# A nanobody against the nickel chaperone HypA

Target, the hydrogenase maturation nickel metallochaperone HypA: MHELTVVNNLLKFLQNFLKDKNIEKVIKINLRINPLSCLDEENLNFVFRSLAKENNLLKDAKISVKRGEDPLSREVIIENIEVEVRDGDQKD

Starting nanobody: EVQLQASGGGFVQPGGSLRLSCAASGATSGFYSAGWFRQAPGKEREFVSAIELRDGTTHYYADSVKGRFTISRDNSKNTVYLQMNSLRAEDTATYYCAWLAPTPYRIAIMYWGQGTQVTVSS

In silico complex, binder last:
């Protein structure tokens, strides 16, 4: 799976996932990927910033990639998302 | 929204046993895998065990726990269990359950339960 395809899919997911949440911005997106994947963290971040540059929620987010040695890493998995919440609720 | 409730941790002597439970509630349809990770102080979270929920017979174990830990499930309760036998001091950690769901976007998402503390000490 190419970085462009992964990032497009990630953006579609995030747009739906975050739309009803009280989130000021996304800080970090932690992914687990197949250890044999050609996906590259630097390239993922480059494409992500290019496609998200006009999205105030996502434009400053950083992707961190971990290659799983466990059986759960057969596909791209969002392990967790670190966010900054809006005033009045500093959770996440 | 999905919520995961992990329980069963505690204090136990070396050689003892504990059984961890992780119950999933809410929008639980579509989960295809569940498992356990653990994190000792000062260490990174590590994989312990996982089970494929759809067939119920495919399971995985980290080398450090093979032969001592057994993962299982109860479909009627949306619950996954970890039976931990022959516990050692190095098994001391916070244990986290995780459940995997697909998304419409060909990306899976991992849902995490709260940690449950397991302490093995004489």
């Amino acid at each position: 799976m190419h970085e462009l395809t992964v990032v497009n899919n990630l953006l579609k997911f995030l747009q739906n996932f975050l739309k009803d949440k009280n989130i000021e911005k996304v800080i970090k997106i932690n992914l687990r990927i197949n250890p044999l994947s050609c996906l590259d963290e630097e390239n993922l971040n480059f494409v992500f910033r290019s496609l998200a540059k006009e999205n105030n929620l996502l434009k400053d987010a950083k992707i961190s990639v971990k290659r799983g040695e466990d059986p759960l890493s057969r596909e791209v998995i969002i392990e967790n998302i670190e966010v900054e919440v809006r005033d009045g609720d500093q959770k996440d | 929204e999905v919520q995961l409730q992990a329980s069963g941790g505690g204090f136990v002597q070396p050689g003892g046993s504990l059984r961890l439970s992780c119950a999933a509630s809410g929008a639980t349809s579509g989960f295809y895998s569940a498992g356990w990770f653990r994190q000792a102080p000062g260490k990174e979270r590590e994989f312990v065990s996982a089970i494929e929920l759809r067939d119920g017979t495919t399971h995985y174990y980290a080398d450090s726990v093979k032969g001592r830990f057994t993962i299982s499930r109860d479909n009627s309760k949306n619950t996954v269990y970890l039976q931990m036998n022959s516990l050692r001091a190095e098994d001391t950690a916070t244990y986290y359950c995780a459940w995997l769901a697909p998304t419409p976007y060909r990306i899976a998402i991992m849902y995490w339960g709260q940690g449950t503390q397991v302490t093995v000490s004489s």

The site comprised a HypA helix bearing N9, L10, K12 and F13, a loop from D70 to V76, and the strand I77–E79. The nanobody's CDR3 lay against the helix and paired its backbone with the strand, while framework and CDR2 residues covered the target's P71 and L72. Numbering is sequential along each chain, without an antibody scheme.

All structures and binding effects described here were computed, not measured. Each mutant was compared with the baseline, the best design up to that point.

## CDR3 and CDR1 across the site

R106→S, in CDR3, left predicted binding about the same and was not kept. The arginine had only grazed the target's M1 and N9, and serine still brushed N9, so there seemed little to lose.

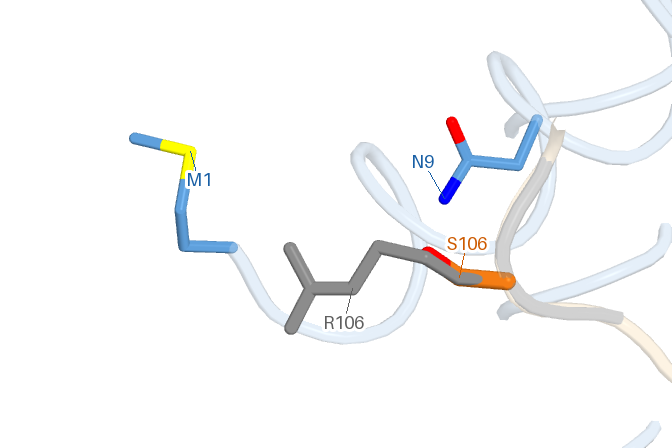
R106→S near target M1 and N9, with the old side chain gray, the new one orange and target residues blue. Dashes in these pictures mark polar contacts in a single prediction; the text counts only contacts that most of the models share.

The CDR3 pair L100→D/A108→S was predicted to bind worse. Leucine had rested on the target's L72 and I77, whereas aspartate found no steady partner. The pose shifted, moving position 108's backbone hydrogen bonds from target V76 and I78 to E79 and I81, and contacts with P71, L72 and N9 disappeared elsewhere. A charge facing a hydrophobic patch was a plausible cause, though the pair alone could not establish that.

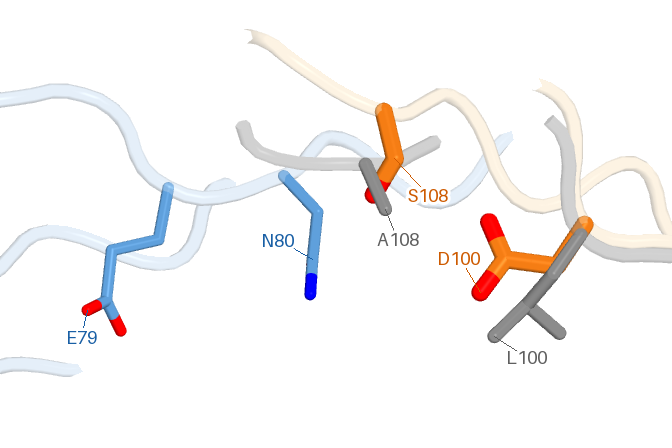
L100→D/A108→S near target E79 and N80, with the old binder laid onto the new pose.

With Y32→M/S33→L in CDR1, the nanobody was far less likely to bind, by the model. It could no longer be placed reliably. Methionine could not replace the tyrosine's hydrogen bond to target E75, and leucine added bulk where serine had just reached target L72. Either could have been responsible.

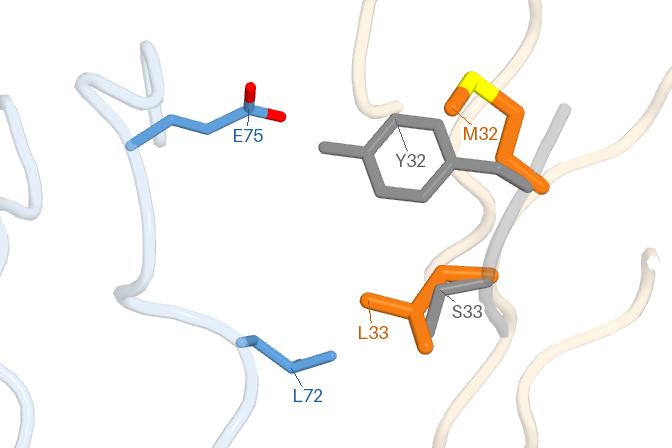
Y32→M/S33→L laid onto the earlier pose, beside target L72 and E75.

I109→T, in CDR3, came out about level in the prediction and was set aside. Isoleucine had packed against the target's F13, but threonine lay against N80 in a different pose. The tie therefore did not show that the original interface tolerated threonine.

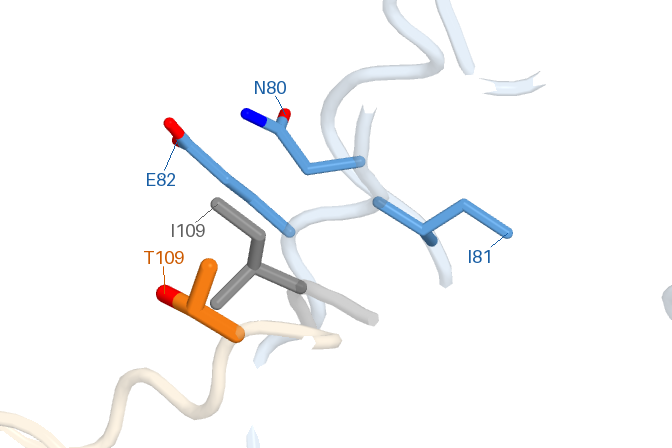
I109→T near target N80, I81 and E82, with the old binder laid onto the new pose.

## Around the target's R74 and E75

Y32→R/R106→G came out ahead in the prediction and became the baseline. The new CDR1 arginine turned the hydrogen bond with target E75 into a salt bridge, although it also approached the like-charged R74. That residue gained a salt bridge from the binder's E52, and binder F37 reached target D70. Some packing by binder L100, A108 and M110 was lost, and G106 only skimmed target V76. Charge pairing probably helped, but neither substitution was tested alone.

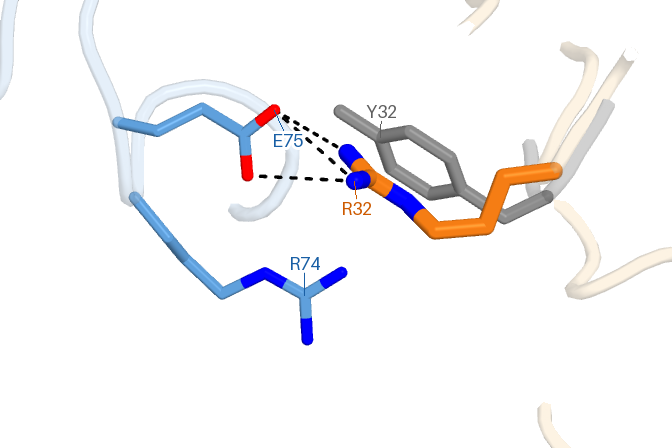
Y32→R beside target R74 and E75.

P102→R in CDR3 was predicted to bind better and was carried forward. Proline had made no lasting contact, while arginine formed another salt bridge with the target's E75, and binder A108 regained its packing on target I77. An idle position had apparently been recruited to an acidic side chain within reach.

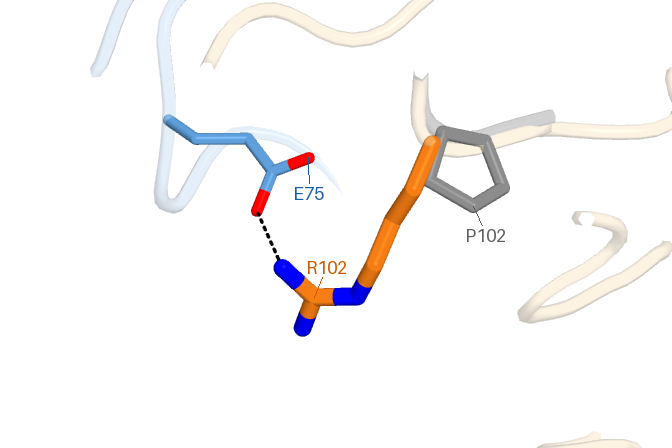
P102→R beside target E75.

## CDR3 between helix and strand

I109→K fell far behind in the prediction, with no dependable pose. In this baseline, isoleucine lay against the target's F13 and F17. Lysine presumably placed a charge against those rings, a harsher change than the small, neutral threonine tried earlier.

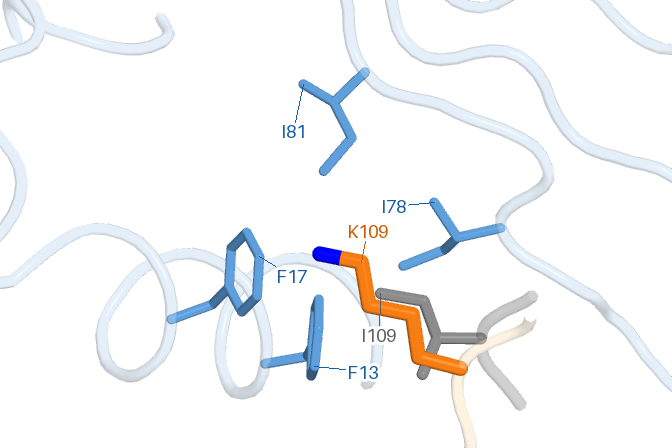
I109→K laid onto the earlier pose, among target F13, F17, I78 and I81.

A108→S alone made no clear difference to predicted binding, so alanine stayed. Serine preserved the packing on target E75 and I77 and the backbone pairing with V76 and I78, and added a hydrogen bond to E75. Elsewhere, binder E1 gained a salt bridge with target K21, while binder Y105 lost its backbone bond to N9. This tolerance pointed to aspartate as the likelier problem in L100→D/A108→S, although the baseline had since changed.

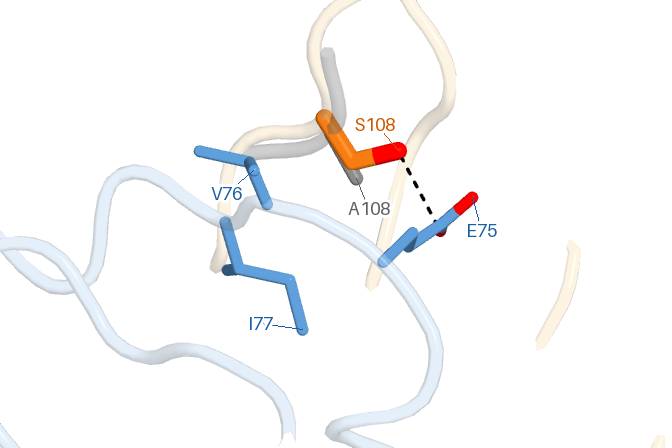
A108→S beside target E75, V76 and I77.

Predicted binding was essentially unchanged by Y105→F, which was not adopted. Phenylalanine lay on the target's K12 and F13 as tyrosine had, and kept the backbone hydrogen bond to N9. The hydroxyl seemed dispensable in this baseline.

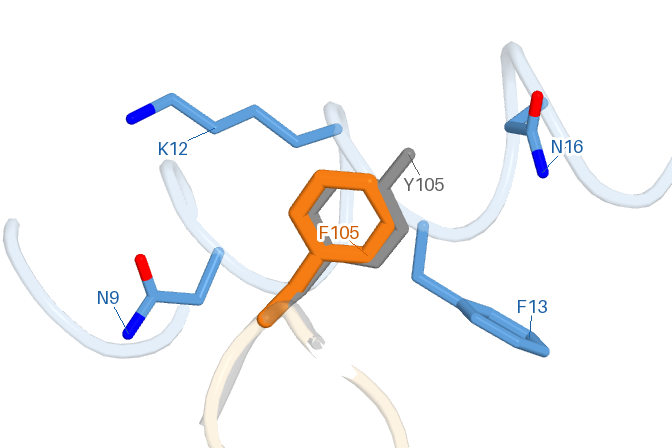
Y105→F beside target N9, K12, F13 and N16.

L100→M made the nanobody much less likely to bind, by the model. Leucine had touched the target's I77, and with methionine no convincing complex emerged. Hydrophobicity alone was evidently insufficient, and the longer side chain may have fitted poorly.

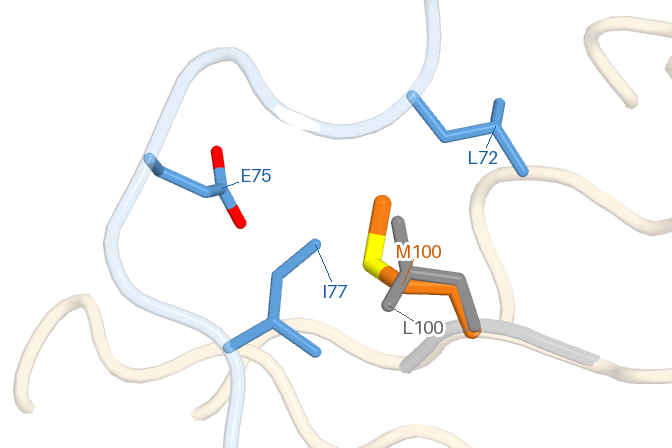
L100→M laid onto the earlier pose, near target L72, E75 and I77.

A108→G was predicted to bind worse. The backbone bonds to target V76 and I78 survived, but the packing on E75 and I77 vanished. Since serine had been tolerated, the position seemed to need at least a β-carbon, and glycine's flexibility may also have loosened the paired strand.

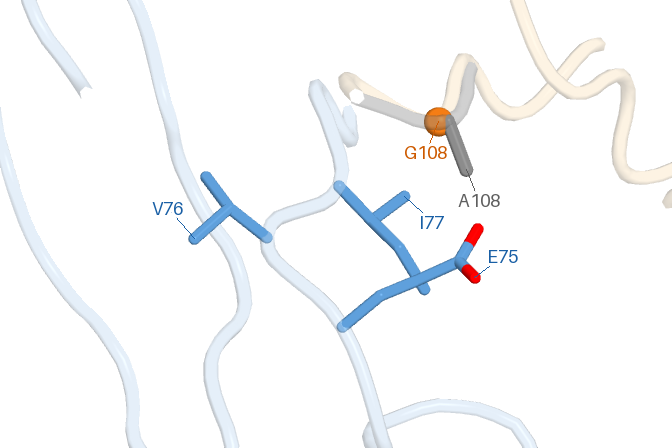
A108→G beside target E75, V76 and I77.

I107→T came out far behind in the prediction and yielded no trustworthy pose. Isoleucine had nestled among the target's L10, F13, V76 and I78, bridging helix and strand. Threonine kept the β-branch but was smaller and polar, probably a poor match for that hydrophobic pocket.

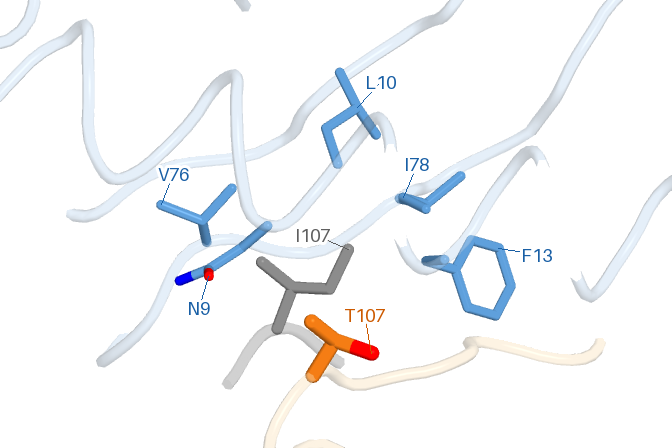
I107→T laid onto the earlier pose, among target N9, L10, F13, V76 and I78.

Y105→I was predicted to bind much worse. Isoleucine still touched the target's K12 and F13, packed on N9 too, and retained the backbone bond, while binder I107 lost contact with target V76. These small differences hardly explained so large a drop. Together with the phenylalanine result, it suggested a preference for a flat aromatic ring.

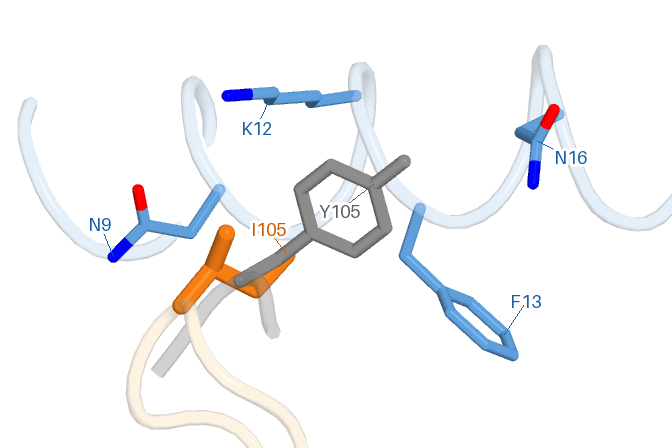
Y105→I beside target N9, K12, F13 and N16.

## The L72–I77 patch

L100→H left the nanobody far less likely to bind, by the model. Histidine packed on target I77 as leucine had, and binder Y105 lost its backbone bond to N9. A similar loss had accompanied the harmless A108→S, so the contacts offered little explanation. A rigid, polar ring may have suited this patch badly.

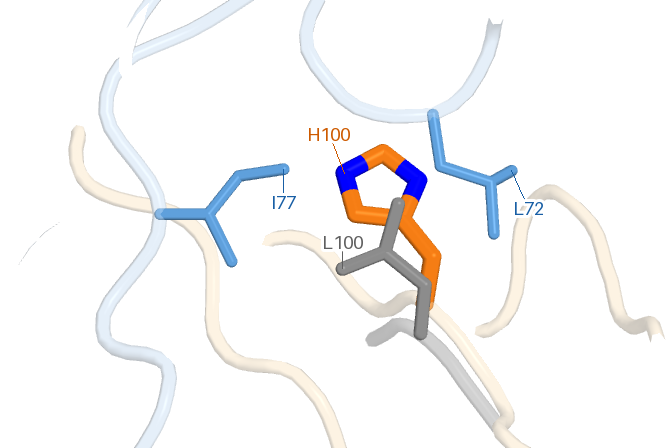
L100→H beside target L72 and I77.

L100→V came out ahead in the prediction and became the baseline. Although smaller than leucine, valine touched the target's L72 as well as I77. Binder F37 also reached L72, and binder M110 reached the target's R32. Against this, binder Y105 and W112 lost their hydrogen bonds involving the backbone, to target N9 and E79 respectively, and binder R102 moved near the like-charged target R74. A compact hydrophobic residue may have let the surfaces settle closer, consistent with the poorer results for methionine, histidine and the aspartate-containing pair.

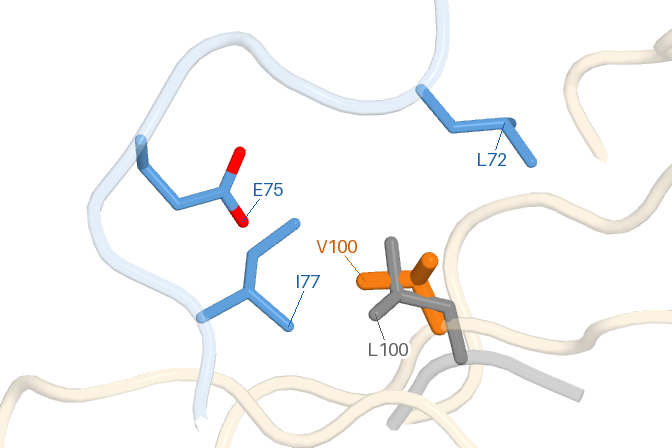
L100→V beside target L72, E75 and I77.

## CDR2 and the helix face

T57→S, in CDR2, had no appreciable effect on predicted binding, and threonine remained. Neither side chain made steady contact with HypA.

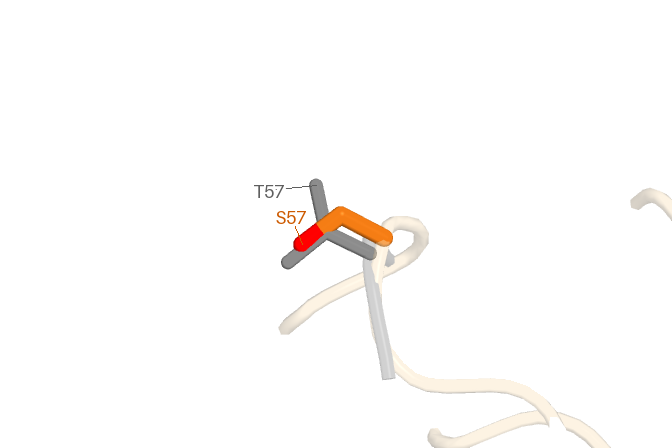
T57→S, with no target residue close enough to be drawn.

Y105→R was predicted to bind far worse, and no reliable pose was found. Tyrosine by then packed on the target's K12, F13 and N16 and hydrogen-bonded to N16. Arginine removed the aromatic ring, as isoleucine had, and would probably have brought a positive charge close to K12.

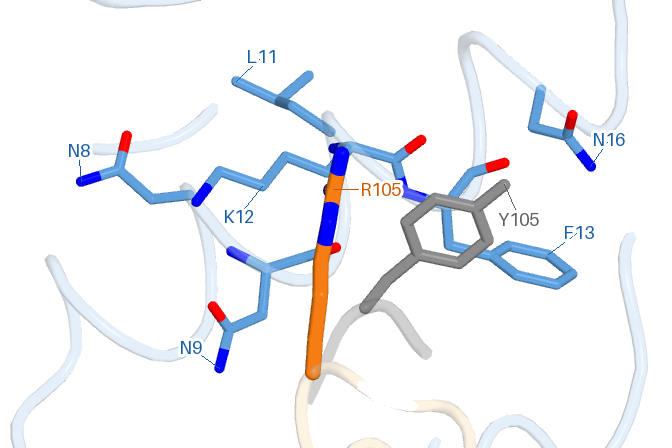
Y105→R laid onto the earlier pose, near target N9, K12, F13 and N16.

## The assembled interface

The best design carried Y32→R/L100→V/P102→R/R106→G. It was predicted to bind far better than the starting nanobody, with a confidently modelled interface.

Its sequence: EVQLQASGGGFVQPGGSLRLSCAASGATSGFRSAGWFRQAPGKEREFVSAIELRDGTTHYYADSVKGRFTISRDNSKNTVYLQMNSLRAEDTATYYCAWVARTPYGIAIMYWGQGTQVTVSS

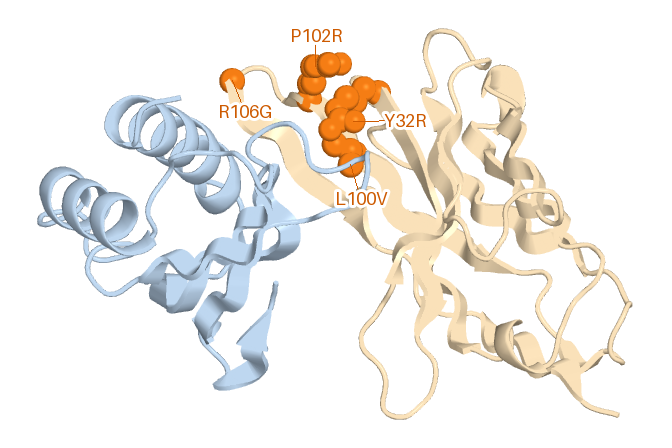
The final complex, with HypA pale blue, the nanobody pale orange and side chains that differ from the start as orange spheres.

The predictions favored a CDR3 that paired its backbone with target V76 and I78 through binder positions 108 and 110, and covered the neighboring hydrophobic surface. That meant isoleucine at 107 between helix and strand, a nonpolar residue at 109 against target F13, and tyrosine or phenylalanine at 105 over K12 and F13. Alanine or serine suited 108, and compact valine did best at 100, facing target L72 and I77. Binder F37, F47, A50 and Y60 covered the target's D70–L72 stretch, though they were never varied.

At the charged loop, the predictions favored arginines at binder positions 32 and 102. In the final model, binder R32 paired with target E75 and binder E52 with target R74. R102 no longer showed its salt bridge, leaving its contribution there uncertain. Positions 57 and 106 accepted serine with little effect. The models disfavored threonine at 107, glycine at 108, lysine at 109, loss of the ring at 105, and longer or polar side chains at 100.